Engineer: Which surface of the target does this minibinder cover?

Analyst: A mostly helical, largely nonpolar patch and an adjoining loop, toward the C-terminus of an RNA polymerase sigma factor from Actinomycetota. All structures and binding effects here are computed predictions, not laboratory measurements.

Engineer: The target sequence is MRGGFSGSDFGGSANVHEQPRDELTEWALRAQDGDVIAQAAFVRLSQSDVWRNCAALCSSNDADDLTQEVYLRAFRALPSFLARSSARTWLLGIARRTCADHLRGVQRRRMLDSLLRKVRPATEPDPAGHASTADILGELTDERRTAFVLTAVLGCSYAEVAQIEQVPIGTIRSRVARAREDLIAALRHAAHV

The starting binder, our first reference, is SDLYKDIEELLDMKDPEEIRERFKELFKKYKKSDPDAVFLAFIAFLARGFPPEEAEKIIEEVE

This is the structural model for those sequences.
Amino acid sequence: MRGGFSGSDFGGSANVHEQPRDELTEWALRAQDGDVIAQAAFVRLSQSDVWRNCAALCSSNDADDLTQEVYLRAFRALPSFLARSSARTWLLGIARRTCADHLRGVQRRRMLDSLLRKVRPATEPDPAGHASTADILGELTDERRTAFVLTAVLGCSYAEVAQIEQVPIGTIRSRVARAREDLIAALRHAAHV
Amino acid sequence: SDLYKDIEELLDMKDPEEIRERFKELFKKYKKSDPDAVFLAFIAFLARGFPPEEAEKIIEEVE
Repeated sequence: MRGGFSGSDFGGSANVHEQPRDELTEWALRAQDGDVIAQAAFVRLSQSDVWRNCAALCSSNDADDLTQEVYLRAFRALPSFLARSSARTWLLGIARRTCADHLRGVQRRRMLDSLLRKVRPATEPDPAGHASTADILGELTDERRTAFVLTAVLGCSYAEVAQIEQVPIGTIRSRVARAREDLIAALRHAAHV
Repeated sequence: SDLYKDIEELLDMKDPEEIRERFKELFKKYKKSDPDAVFLAFIAFLARGFPPEEAEKIIEEVE
């Protein structure tokens, strides 16, 4: 018993906690205590991923404002972060919910504008005349779009995405494969309208 | 439209090196004038199965 694994590991080492967390998670944990340097590092190391997520799920035109909103929400939630997942997984979950809220707000605003114009319908030409990235990605189901963006655009592993989405990893693999097929079809269709 | 014609050409290519070069051309063509077109080209490139690291390397080479 004393010559075994548990005795010597207990005395001199935090063997249960020797596996290093990734750098972003370490900065997030330090940021919980109000460490301004840790807060800045947390933003700097993750901002590109958050921005790309917001641009892909909503639009590049909204991505700067949405990125700011993501971090406001993240810092409000940070005291509750328990590192049960990586900070990257946790933050991208906040980004996904922030984008979903934004899209619902946009749809609600468009519905109100439509009701206000029911007597005088307004037609505004699309300046580019082409489907946007948001329109193309919007042709996918929410689940397929999310899986594709997180894996293919942001480089999350299938395991990380399975954690975010709370599904088996095989479900993520099939969602990504189908998303690619749907995207190719959507892009080809847009080329001929 | 030039954009969706460009996208369809990228989707039809078979040679991975040609696809990488075509994406690089599209990024250069649109990066200053049409950020949404850049994202569409990026999405098309990734839909072909390329890892995002390759797209990032190409973007860094142009920038």

Binder Y4, in helix 1, lies against target H130, A190 and A191 and hydrogen-bonds to the backbone of A131. What happens to affinity with Y4F?

Analyst: Predicted affinity rises sharply, and this mutant becomes the reference. F4 loses the hydrogen bond but touches all four residues, plus I136 and L187. Without the hydroxyl, the ring probably settles better among nonpolar side chains.

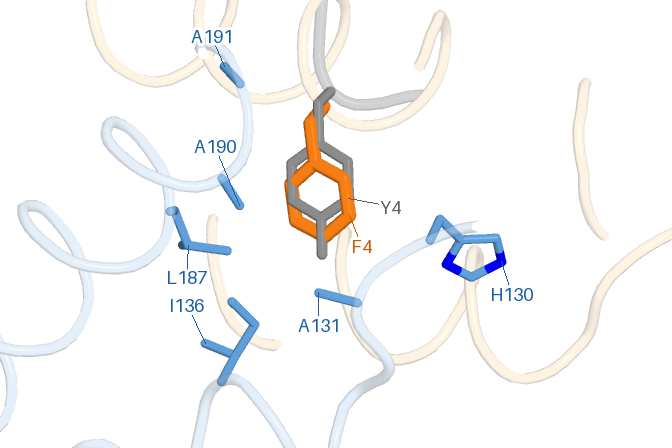
Y4F beside target H130, A131, I136, L187, A190 and A191, with the old side chain gray, the new one orange and target residues blue. These views use one predicted model apiece and draw its polar contacts as dashes; the discussion ignores those that don't recur across predictions.

Engineer: Binder I7, also in helix 1, rests on target L187. True or false: I7Y would outperform the reference.

Analyst: False, it is predicted to do far worse. No reliable pose emerges, so I can only infer that tyrosine is too bulky or polar for this spot.

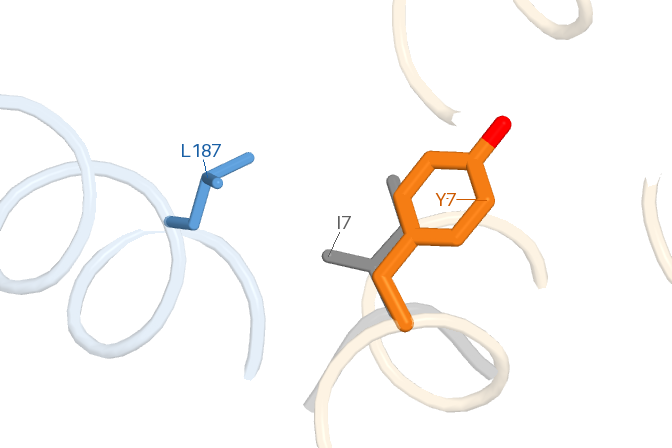
I7Y with target L187.

Engineer: Binder D36, in helix 3, touches target S132 and T133, with several hydrogen bonds to T133. Does D36V push affinity up or down?

Analyst: Far down, in the prediction, and the binder's placement becomes uncertain. Valine's side chain cannot hydrogen-bond, which plausibly removes an anchor at the start of the target helix.

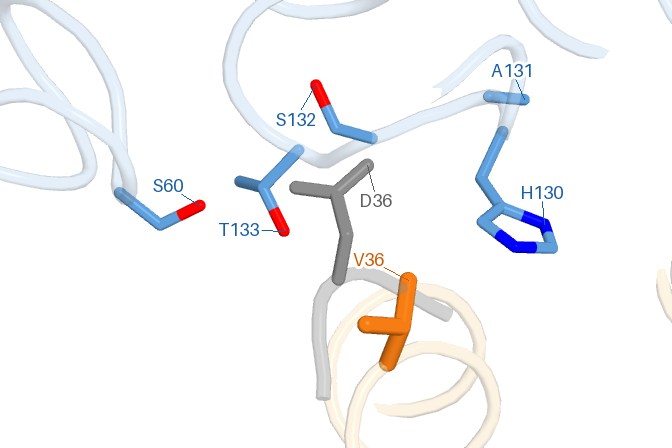
D36V with target H130, A131, S132 and T133.

Engineer: Binder F4 contacts target H130, A131, I136, L187, A190 and A191. Compared with the reference, does F4L improve binding?

Analyst: No, predicted binding declines. Leucine keeps only H130, A190 and A191, and binder D36 and L40 shift their contacts too. It seems too small to fill the space the ring occupies, so F4 stays.

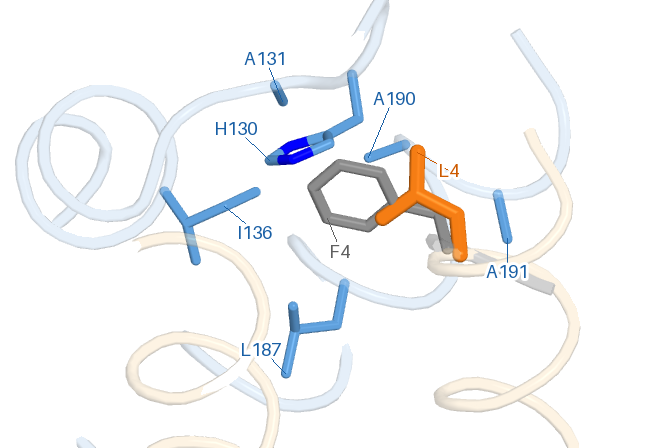
F4L among target H130, A131, I136, L187, A190 and A191.

Engineer: Binder L10, in helix 1, has no lasting contact with the target. What does L10M do to affinity?

Analyst: Predicted affinity holds about steady, so the reference keeps leucine. Methionine also stays off the target, and although binder D36 trades a contact with T133 for one with H130, that appears to matter little.

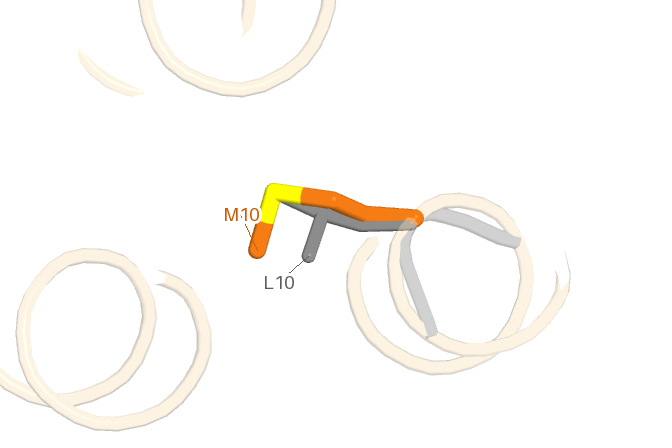
L10M, with the old binder overlaid on the new pose and no target residue near enough to draw.

Engineer: Binder K14 is in a loop, R22 in helix 2, and K57 and E60 in helix 4, none consistently touching the target. True or false: K14E, R22K, K57E and E60K together would beat the reference.

Analyst: True, the mutant is predicted to bind better, and all four carry forward. The new residues also stay off the target, so contacts don't explain the gain. A more negative net charge or a steadier fold might, but no single replacement can be credited.

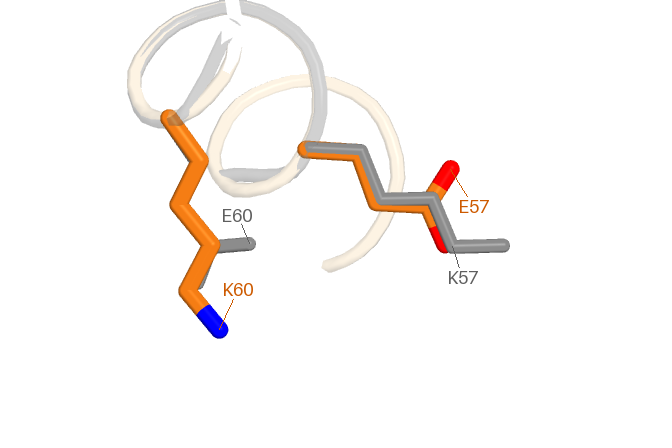
E60K and K57E, with the old binder overlaid on the new pose and no target residue near enough to draw.

Engineer: Binder P16, in helix 2, has no steady partner on the target. Which way does P16E move affinity?

Analyst: Neither way, judging by the prediction, and proline stays. Glutamate finds no partner either, and this early turn of the helix probably accommodates both.

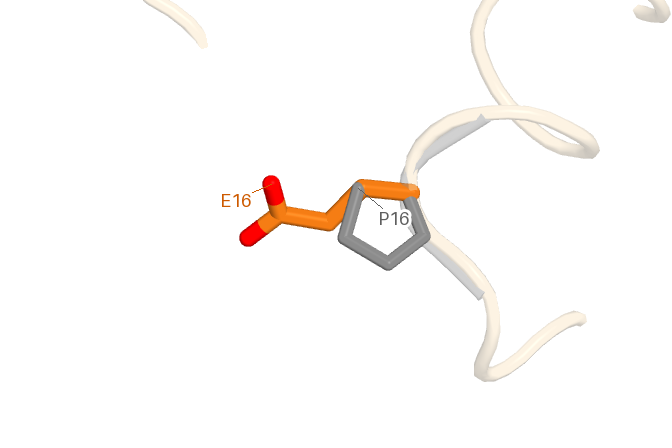
P16E, with the old binder overlaid on the new pose and no target residue near enough to draw.

Engineer: Binder E8 touches target A191 and hydrogen-bonds to H192, while D34, in a loop, hydrogen-bonds to H130. In helix 3, L40 meets target S132, T133 and I136, and A47 meets L183. Does combining E8D, D34G, L40M and A47S improve binding?

Analyst: No, predicted binding declines steeply. D8 forms a salt bridge with R188, M40 additionally reaches L187, and S47 still meets L183, but the hydrogen bonds to H192 and H130 disappear. Those losses or a more flexible loop may outweigh the gains, though the replacements can't be judged separately.

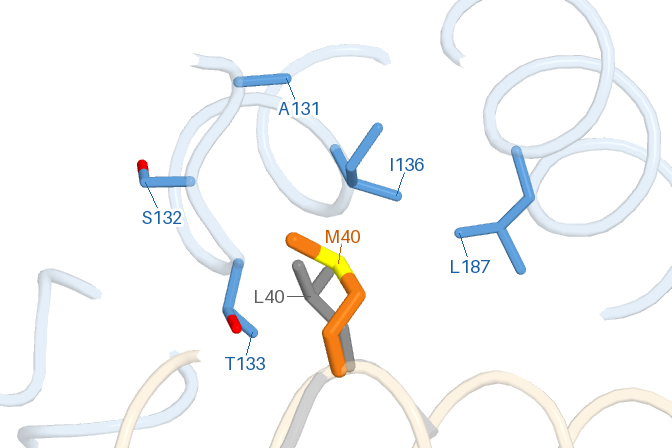
L40M with target A131, S132, T133, I136 and L187.

Engineer: What happens with L40V alone, given that leucine's contacts with target S132, T133 and I136?

Analyst: Predicted affinity falls a long way. Valine only grazes T133 and L187. Binder D36 also loses hydrogen bonds to T133, and L11 loses target I184. The shorter, beta-branched side chain probably leaves a gap that loosens the wider interface.

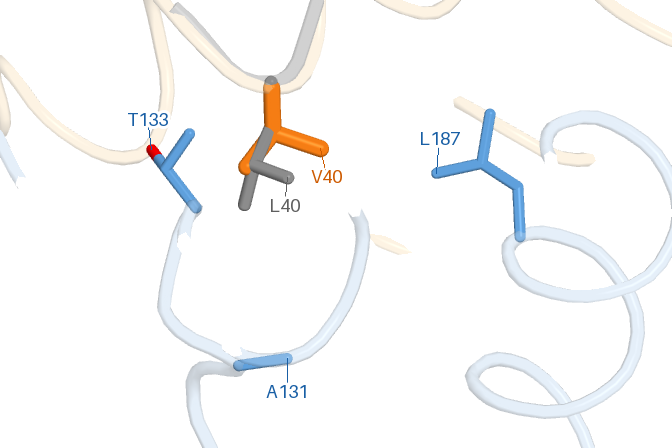
L40V near target A131, T133 and L187, with the old binder overlaid on the new pose.

Engineer: Binder G49, in the loop after helix 3, just brushes target R180. True or false: G49D would outperform the reference.

Analyst: False, it is expected to underperform, even though aspartate lies against R180 and forms a salt bridge. The contacts don't account for that. The turn may need backbone angles that glycine adopts most easily.

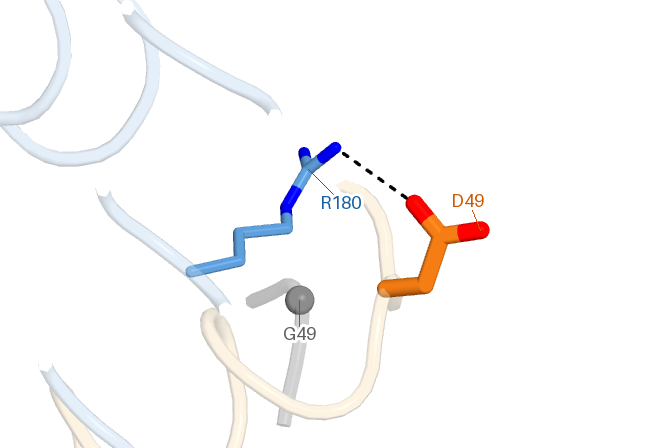
G49D with target R180.

Engineer: Binder E8 meets target A191 and H192, and L40 meets S132, T133 and I136. Further along helix 3, F42 touches target V153, and I43 touches F148 and L183. Do E8K, L40N, F42L and I43M together send affinity up or down?

Analyst: Down by a wide margin, as modelled. K8 only skims its partners, N40 moves to L187, L42 loses contact, and M43 turns to L137. Contacts shift elsewhere too. Disrupted nonpolar packing is a likely cause, but the blame can't be divided.

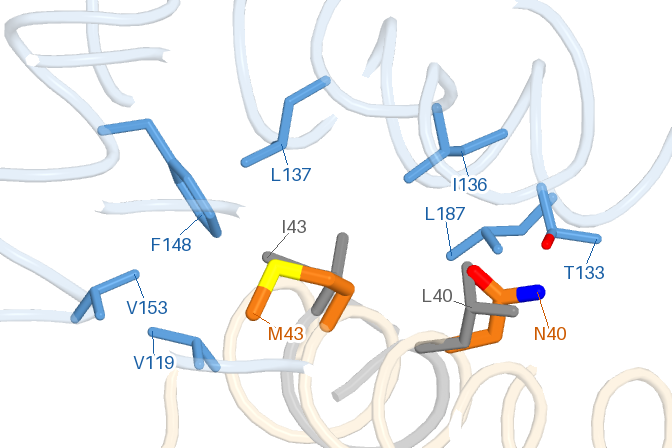
L40N and I43M among target T133, I136, L137, F148, V153 and L187.

Engineer: Binder F39, in helix 3, leans on target L115 and T133. Does the F39M version bind better than the reference?

Analyst: No, predicted binding is on a par, and F39 is retained. Methionine keeps T133 and loses L115, suggesting that neither the ring nor that contact is essential.

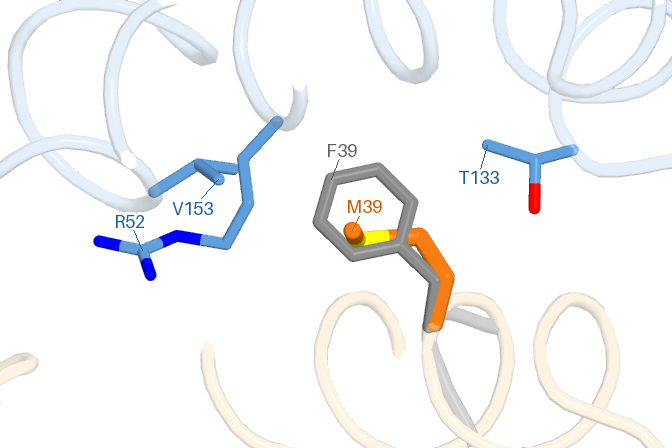
F39M near target R52, T133 and V153, with the old binder overlaid on the new pose.

Engineer: Binder L46, late in helix 3, contacts target F148, A152 and V153. How does affinity respond to L46M?

Analyst: Predicted affinity rises, and this mutant becomes the reference. M46 keeps F148 and A152 but leaves V153, while binder F42 gains A152 and P52 loses it. The flexible, unbranched side chain may let the helix sit more snugly on this nonpolar patch.

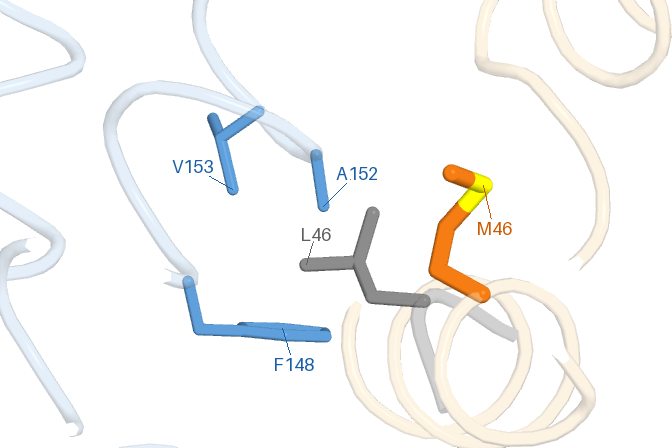
L46M with target F148, A152 and V153.

Engineer: Binder E8, within helix 1, still touches target A191 and hydrogen-bonds to H192. True or false: E8P would beat the reference.

Analyst: False, it is predicted to bind less well. Proline keeps A191 but loses the hydrogen bond, and probably strains the helix too.

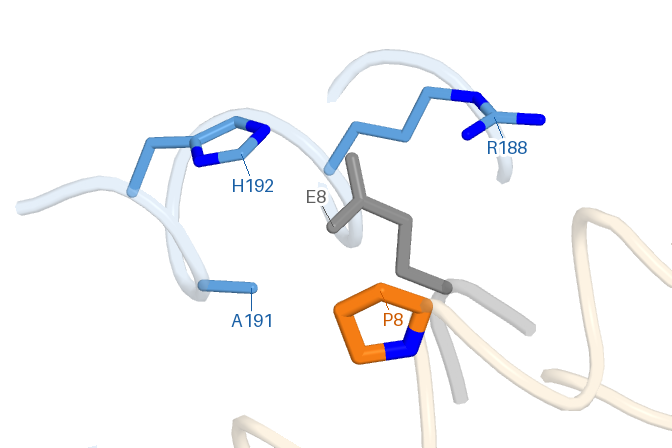
E8P with target R188, A191 and H192.

Engineer: Back to binder G49 and its faint contact with target R180. Does G49Y move affinity up or down?

Analyst: Far down, by the prediction. Tyrosine hardly engages R180, and the pose shifts: binder A47 gains a backbone hydrogen bond to R180 while D36 loses S132. With aspartate also faring worse, the loop likely depends on glycine's flexibility or small size.

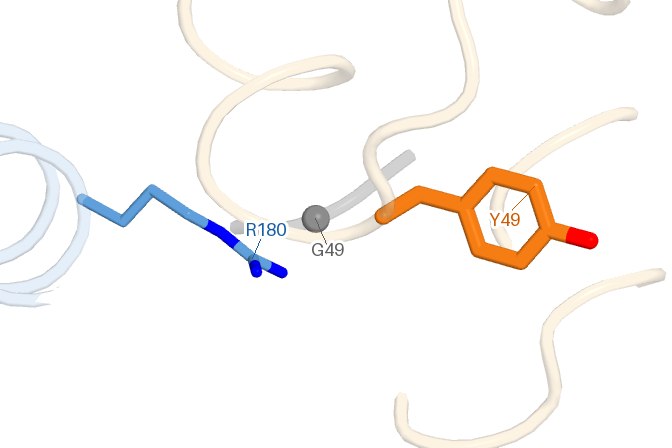
G49Y with target R180.

Engineer: Which design is best overall?

Analyst: The one carrying Y4F, K14E, R22K, L46M, K57E and E60K. It is predicted to bind far better than the start, with a confidently modelled interface.

Its sequence is SDLFKDIEELLDMEDPEEIREKFKELFKKYKKSDPDAVFLAFIAFMARGFPPEEAEEIIKEVE

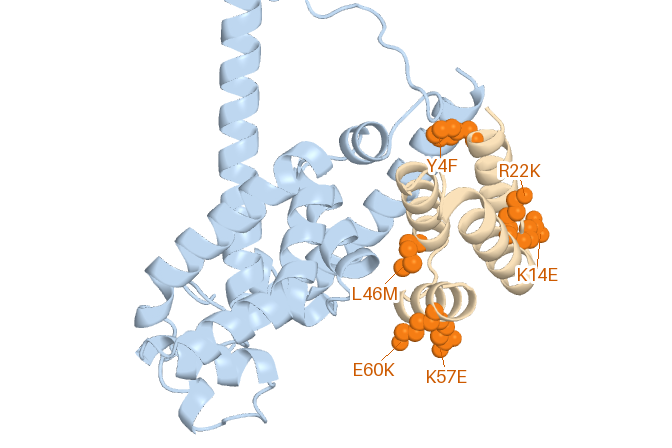
The final complex, with the target pale blue, the binder pale orange and side chains that differ from the start as orange spheres.

Engineer: So what does this target want from a binder?

Analyst: The predictions favor nonpolar side chains of well-matched size on two helices. On binder helix 1, that means phenylalanine at 4 against target A131, A190 and A191, with I7 and L11 over L187. On helix 3, it means L40 against target T133 and I136, with F42, I43 and methionine at 46 covering F148, A152, V153 and L183. Position 39 accepts phenylalanine or methionine.

On the polar side, they favor binder D36 bonding to target T133 and E8 to H192. Binder D12 keeps its salt bridge with R188, though no mutant tests it. They disfavor tyrosine or leucine at 4, tyrosine at 7, proline at 8, valine at 36 or 40, and replacing G49, even to gain a salt bridge.